Interviewer: The target is a transposase, with the sequence MFICIGGDLDGEVVNNREGTFFKASEINSSKESTYNRQSYIIGENIYRFWLCAELTYAETTKIANDYLAQKHSYLS

The starting antibody Fv, its heavy chain (HC) and light chain (LC) each numbered sequentially, is VH: QVQLKESGPGLVAPSQSLSITCTVSGFSASRFAFSWIRQPPGKGLEWLGVIESRGTTYYNSAFLSRLSISKDNSKSQVFLKMNSLQTDDTAIYYCVRDKLHGMDVWGAGTTVTVSS VL: DVLMTQTPLSLPVSLGDQASISCRSSQSLLDQFGFNLLEWYLQKPGQSPQLLIYKASNRASGVPDRFSGSGSGTDFTLKINRVEAEDLGLYYCFQTFTTDRTFGGGTKLEIK

The two are predicted to dock like this:
């Protein structure tokens, strides 16, 4: 899963991108946010997010942890 | 033209309060976190605190009792208030944009001198 | 609080030399995801600081590839492969692992 954290696409899933970076304007020209791919390895599981460059790492980590805690069941 | 500009009082008497305004231009203040950092004369950098994009604040524990950071997104301004100033609070005070990959935009700083 | 210790305090160089600056933290900066939450900043004479390195080893946008960061846990190094005149100034490491974020004491890179 490639969930966007923060910015114009917050909460949206963006699949089928090859790079580690994209601009929201590539999907919708009125959007301005930019995203960096982040993979988190926890045990044998890999969790992937698009982190908005506007937020701090601490802010994105808090939101990512909320997804992992609250939404983790959707992986099963 | 991404820019941060600090405006402060210059000279403050001991035991008084400091108020500094950071004016944000060229980007949306509501989307970003901002840190305040100071540098005493001839000394290193000291992190004071941060206001996150949604308004949550974290402060350096040494300043927790006398430091306040706030912002007004509609005016594109970030504020620092520090109470009970002493002479060792003399420093250059910086407003800084804080992002995913670190503190990328710094204001030029404003000098505050605490002296009787 | 995390104590950040930089060595040396002053580093005299000739232009073209390789420079190496050490930063040591009093506790590990490695987060639960395996990232080292350590940044490097340069303050050129008369200027505000500028970001060089984030997460210990990643160059910020526009930073020349002669700058490299390395290390993990408690021991970190900034290297400048071939020092240029615009590289002179004060270098600071900065940890963001704890809520009380802390700078190192600084290293002055200056001409011999």
């Amino acid at each position: 899963m490639f969930i966007c954290i923060g910015g114009d696409l917050d909460g949206e899933v963006v699949n089928n991108r090859e790079g580690t970076f994209f601009k929201a304007s590539e999907i919708n020209s009125s959007k301005e946010s930019t995203y960096n791919r982040q993979s988190y390895i926890i045990g044998e599981n890999i969790y992937r997010f698009w982190l908005c460059a506007e937020l701090t790492y601490a802010e994105t980590t808090k939101i990512a942890n909320d997804y992992l805690a609250q939404k983790h069941s959707y992986l099963s | 033209q991404v820019q941060l500009k600090e405006s402060g009082p210059g000279l403050v008497a001991p035991s008084q309060s400091l108020s500094i305004t950071c004016t944000v231009s060229g980007f949306s203040a509501s989307r970003f976190a901002f840190s305040w950092i100071r540098q005493p004369p001839g000394k290193g950098l000291e992190w004071l605190g941060v206001i996150e994009s949604r308004g949550t604040t974290y402060y350096n524990s040494a300043f927790l009792s006398r430091l306040s950071i706030s912002k007004d997104n509609s005016k594109s301004q970030v504020f620092l208030k520090m109470n009970s100033l002493q002479t060792d609070d003399t420093a250059i005070y910086y407003c800084v944009r804080d992002k995913l990959h670190g503190m990328d935009v710094w204001g030029a700083g404003t000098t505050v001198t605490v002296s009787s | 609080d995390v104590l950040m210790t930089q060595t040396p305090l002053s580093l005299p160089v000739s232009l073209g030399d390789q420079a190496s600056i050490s930063c040591r933290s009093s506790q590990s900066l490695l987060d639960q995801f395996g990232f080292n939450l350590l940044e490097w900043y340069l303050q050129k004479p008369g200027q505000s600081p500028q970001l060089l390195i984030y997460k210990a080893s990643n160059r910020a946008s526009g930073v020349p590839d002669r700058f490299s960061g390395s290390g993990s846990g408690t021991d970190f190094t900034l290297k400048i492969n071939r020092v240029e005149a615009e590289d002179l100034g004060l270098y600071y490491c900065f940890q963001t692992f704890t809520t009380d974020r802390t700078f190192g004491g600084g290293t002055k890179l200056e001409i011999k």

Designer: All structures and binding effects here are computational predictions, not experimental measurements.

Interviewer: Does LC L37->F give better affinity than the starting design, our reference?

Designer: No, predicted affinity is far poorer. Leucine in this CDR-L1 position rests against target Y57. Phenylalanine keeps that contact and reaches target T61, but LC D31 loses its hydrogen bond to Y57. The larger ring may crowd the tyrosine.

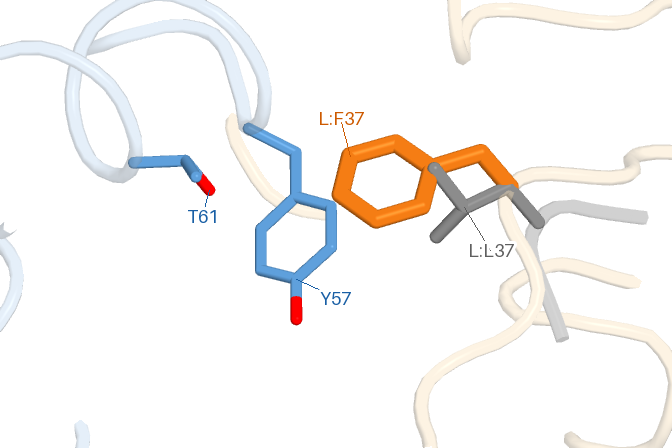
LC L37->F beside target Y57 and T61, with the old side chain gray, the new one orange and target residues blue. Each close-up shows one of several predicted models, with close polar atoms joined by dashes; the discussion ignores those that don't recur across predictions.

Interviewer: Does HC L100->F lose or gain affinity?

Designer: It is predicted to lose affinity. This CDR-H3 leucine nestles among target N36, L51, A53, Y57 and T60, while its backbone hydrogen-bonds with those of A53 and L55. Phenylalanine gives up the N36 contact and the A53 bond, and HC R31 loses its salt bridge to target E54. The pocket seems better sized for leucine.

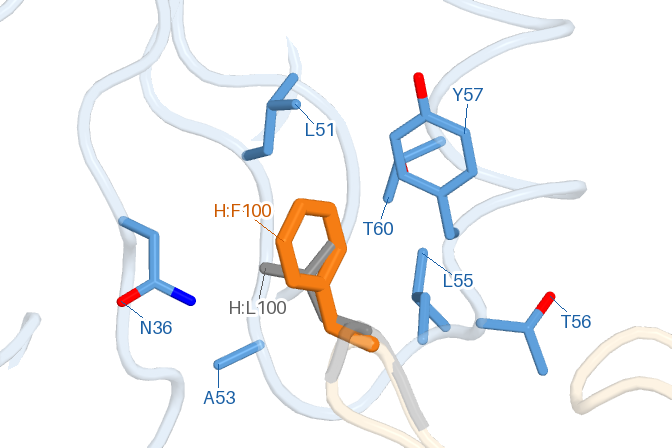
HC L100->F among target N36, L51, A53, L55, Y57 and T60.

Interviewer: Would HC E52->T disrupt binding?

Designer: Yes, modelled binding weakens. In CDR-H2, this glutamate sits close to the like charge of target E59 but forms a salt bridge with target K62. Threonine still touches E59 and removes both charge interactions, so the bridge probably outweighs the repulsion.

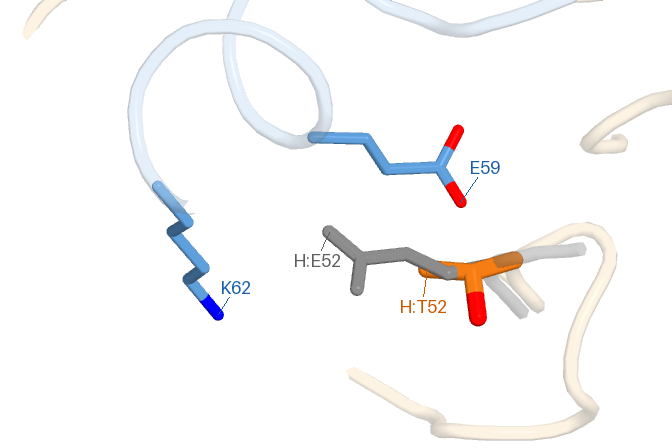
HC E52->T with target E59 and K62.

Interviewer: Verdict on HC A33->R?

Designer: Strongly detrimental, by prediction. The CDR-H1 alanine only grazes target T56 and E59. With arginine, the complex has no reliable placement, so contacts cannot explain the result. There may be too little room.

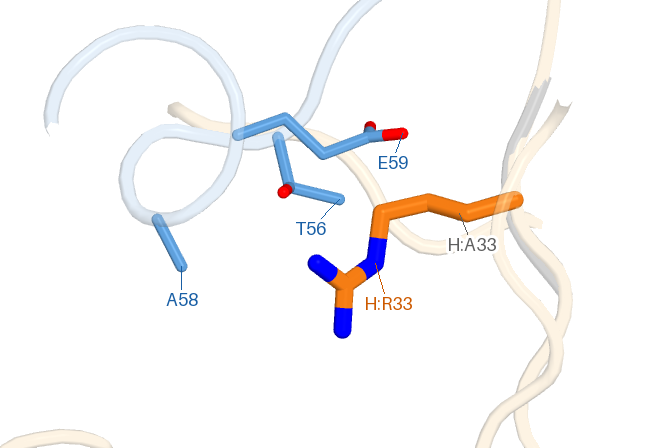
HC A33->R laid onto the earlier design's pose, near target T56, A58 and E59.

Interviewer: If we make HC S53->T, do we lose affinity?

Designer: No, we are predicted to gain it. Threonine preserves this CDR-H2 serine's side-chain and backbone hydrogen bonds to target E59 and adds close contact with target L55 and E59. HC R31 also comes against target E32. The extra methyl likely fills space without sacrificing the hydroxyl. This becomes the reference.

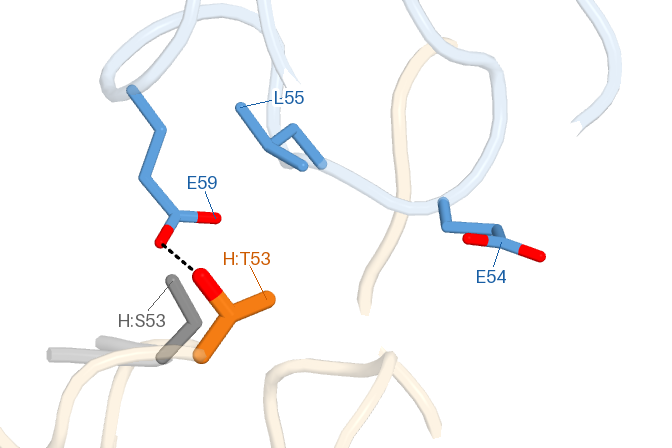
HC S53->T with target E54, L55 and E59.

Interviewer: Does HC D98->V together with LC R101->Q leave binding unchanged?

Designer: No, computed binding goes up. In CDR-H3, valine lies against target T56 as aspartate did. In CDR-L3, arginine skimmed target A58, and glutamine makes no lasting contact. HC R31 loses its close contact with target E54. Shedding charges that lack a target partner may help, but neither substitution can be credited alone. Both join HC T53 in the reference.

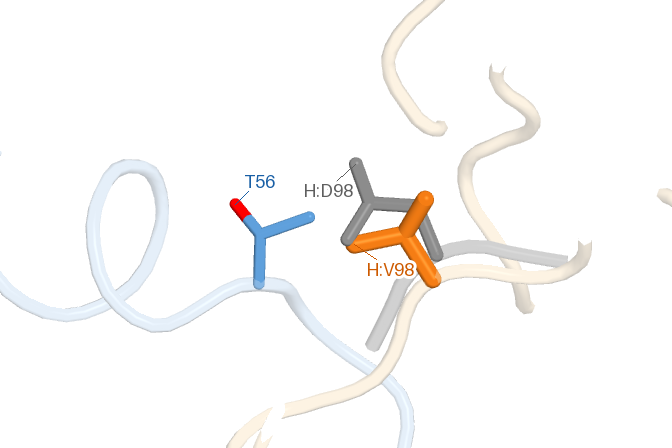
HC D98->V beside target T56.

Interviewer: On this reference, does HC E52->T give better affinity?

Designer: No, predicted affinity is far poorer. Threonine again keeps contact with target E59 and forfeits the salt bridge to target K62, and this time HC Y58 loses its hydrogen bond to K62 too. Glutamate may help hold the lysine where both can reach it.

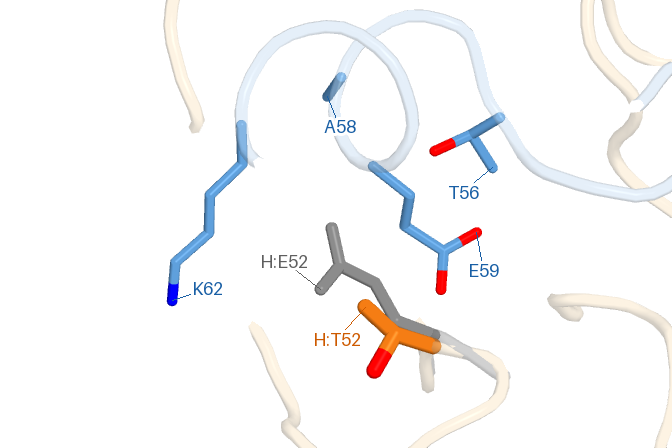
HC E52->T with target T56, A58, E59 and K62.

Interviewer: Does pairing HC R54->D with HC K99->G lose or gain affinity?

Designer: It loses a great deal in the model. The CDR-H2 arginine brushed target E59, and the CDR-H3 lysine lightly skirted target A53 through Y57. Neither replacement holds a contact, and the pose shifts. HC R31 lets go of target D8 and S33, and HC E52 loses its bridge to target K62. Removing positive charge near an acidic surface could be responsible, as could a loop loosened by glycine.

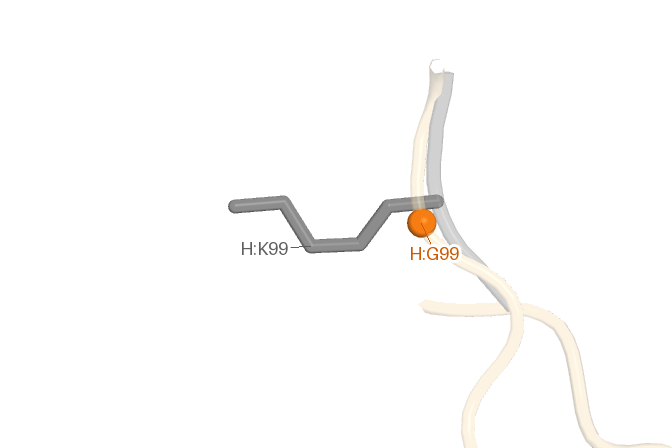
HC K99->G, with the old binder laid onto the new pose and no target residue close enough to draw.

Interviewer: Would LC D31->F with LC F35->V disrupt binding?

Designer: Yes, severe disruption is predicted. In CDR-L1, position 31 trades its hydrogen bond to target Y57 for contact with target Y40, while position 35 leaves target Q38 and Y40 for Y57. LC Q32 loses its hydrogen bond to target N65, and LC F33 leaves target I42. HC R31 gains a bridge to target E54 but loses its bond to S33. The loop seems to fit poorly with its aromatic ring relocated.

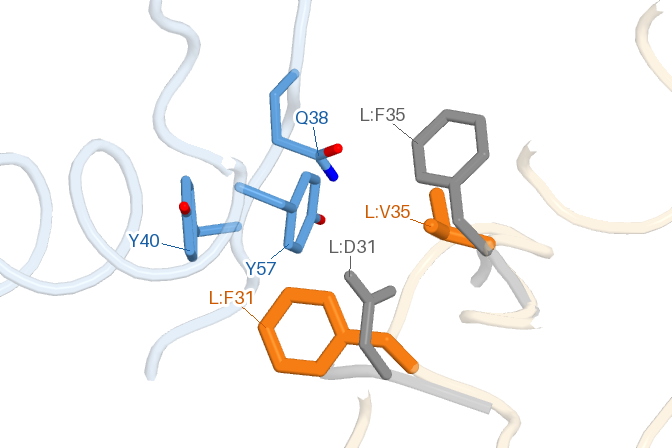
LC D31->F and LC F35->V near target Q38, Y40 and Y57, with the old binder laid onto the new pose.

Interviewer: Verdict on HC H101->W plus LC F35->Y?

Designer: Detrimental, as modelled. The CDR-H3 histidine hardly met target N36, whereas tryptophan leans on target Y57. The new tyrosine keeps target Y40, hydrogen-bonds to Q38 and also touches Y57. LC D31 presses closer to Y57, while LC K55 loses contact with it. The added contacts don't explain the decline, though crowding around Y57 is possible.

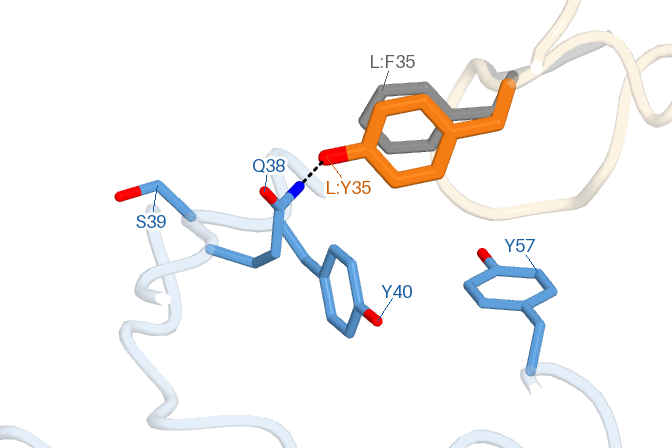
LC F35->Y with target Q38, S39, Y40 and Y57.

Interviewer: If we make HC R31->F, do we lose affinity?

Designer: Yes, predicted affinity falls. This CDR-H1 arginine forms salt bridges with target D8 and E32 and a hydrogen bond with S33. Phenylalanine merely lies against target E32 and E54. That acidic patch appears to favor positive charge over a nonpolar ring.

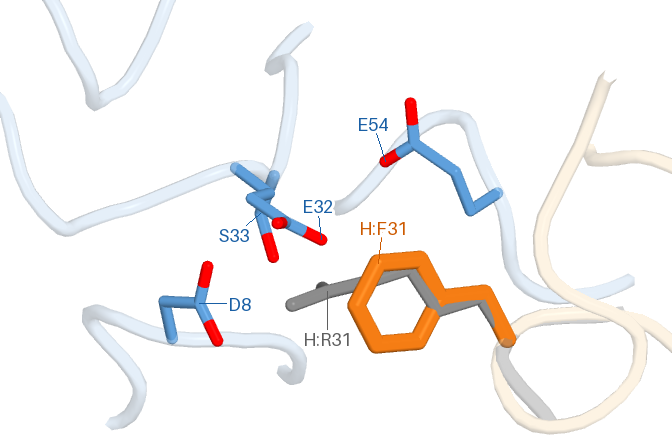
HC R31->F among target D8, E32, S33 and E54.

Interviewer: Does HC R54->N with LC D31->T leave binding unchanged?

Designer: No, computed binding drops sharply. Asparagine grazes target E59 as arginine did. Threonine touches target Y57 without aspartate's hydrogen bond. HC E52 and HC Y58 both release target K62, and HC H101 replaces HC L100 against target N36. The lost polar bonds probably matter, but this step cannot separate the substitutions.

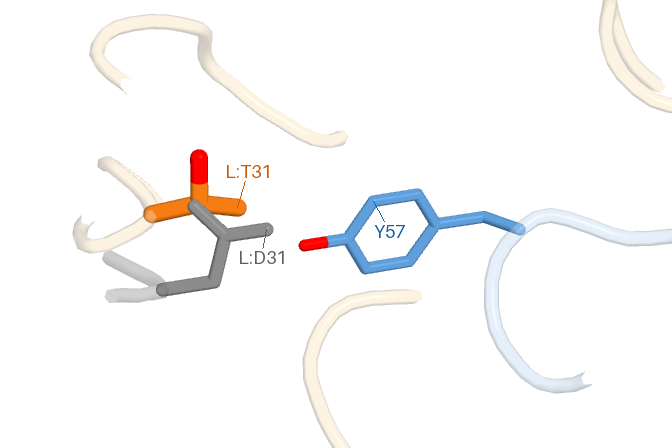
LC D31->T beside target Y57.

Interviewer: Does HC F32->L give better affinity?

Designer: No, predicted affinity is poorer. Both side chains meet target E54 from CDR-H1, and with leucine, HC F27 and HC K99 do too. The contacts offer no clear reason, though the ring may support the loop's shape.

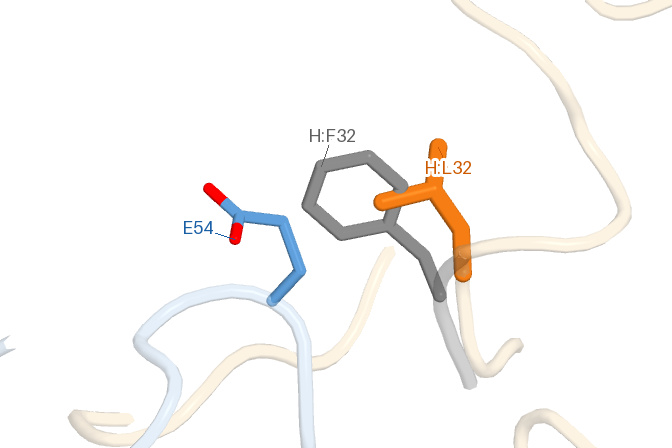
HC F32->L beside target E54.

Interviewer: Does HC K99->R lose or gain affinity?

Designer: Neither, as predicted affinity is about equal. Lysine's glancing contacts give way to a hydrogen bond with the backbone of target A53, and HC R31 regains close contact with target E54. Either long, positive side chain seems acceptable. The reference keeps lysine.

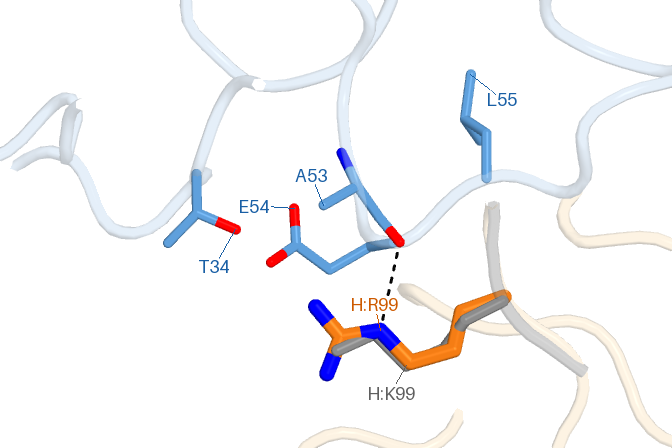
HC K99->R with target T34, A53, E54 and L55.

Interviewer: Would LC D31->S disrupt binding?

Designer: Yes, modelled binding is much weaker. Serine loses aspartate's hydrogen bond to target Y57 and holds no other target contact. LC F35 comes against Y57, apparently without compensating. With no accompanying substitution, this is the clearest sign that aspartate matters here.

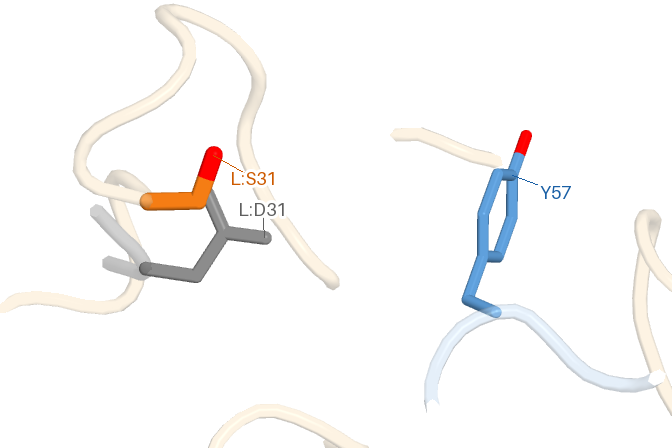
LC D31->S beside target Y57.

Interviewer: Which design is best overall?

Designer: The one carrying HC S53->T, HC D98->V and LC R101->Q. It has a confidently modelled interface and is predicted to bind far better than the start. Its sequence is VH: QVQLKESGPGLVAPSQSLSITCTVSGFSASRFAFSWIRQPPGKGLEWLGVIETRGTTYYNSAFLSRLSISKDNSKSQVFLKMNSLQTDDTAIYYCVRVKLHGMDVWGAGTTVTVSS VL: DVLMTQTPLSLPVSLGDQASISCRSSQSLLDQFGFNLLEWYLQKPGQSPQLLIYKASNRASGVPDRFSGSGSGTDFTLKINRVEAEDLGLYYCFQTFTTDQTFGGGTKLEIK

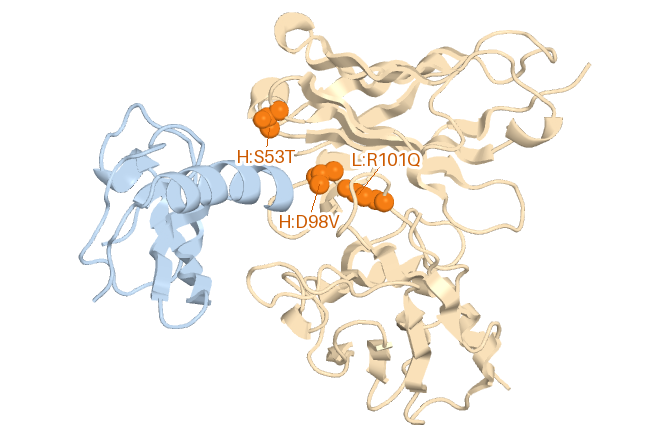
The whole final complex, with the target pale blue, the binder pale orange and side chains that differ from the start as orange spheres.

Interviewer: What does this target want from a binder?

Designer: The predictions favor well-placed polar partners: arginine at HC 31 for target D8, E32 and S33, glutamate at HC 52 alongside HC Y58 for target K62, and aspartate at LC 31 for target Y57. Threonine at HC 53 supplies both a hydroxyl for target E59 and a methyl near L55. Uncharged HC V98 and LC Q101 are favored as a pair.

Around these, the predictions favor leucine in the pocket at HC 100 and against target Y57 at LC 37, with phenylalanine at HC 32. The best design also keeps the rings of LC F33 and LC F35 against target Y40. Avoid extra bulk at HC 33, HC 100 and LC 37, and avoid trading salt bridges or hydrogen bonds for mere surface contact.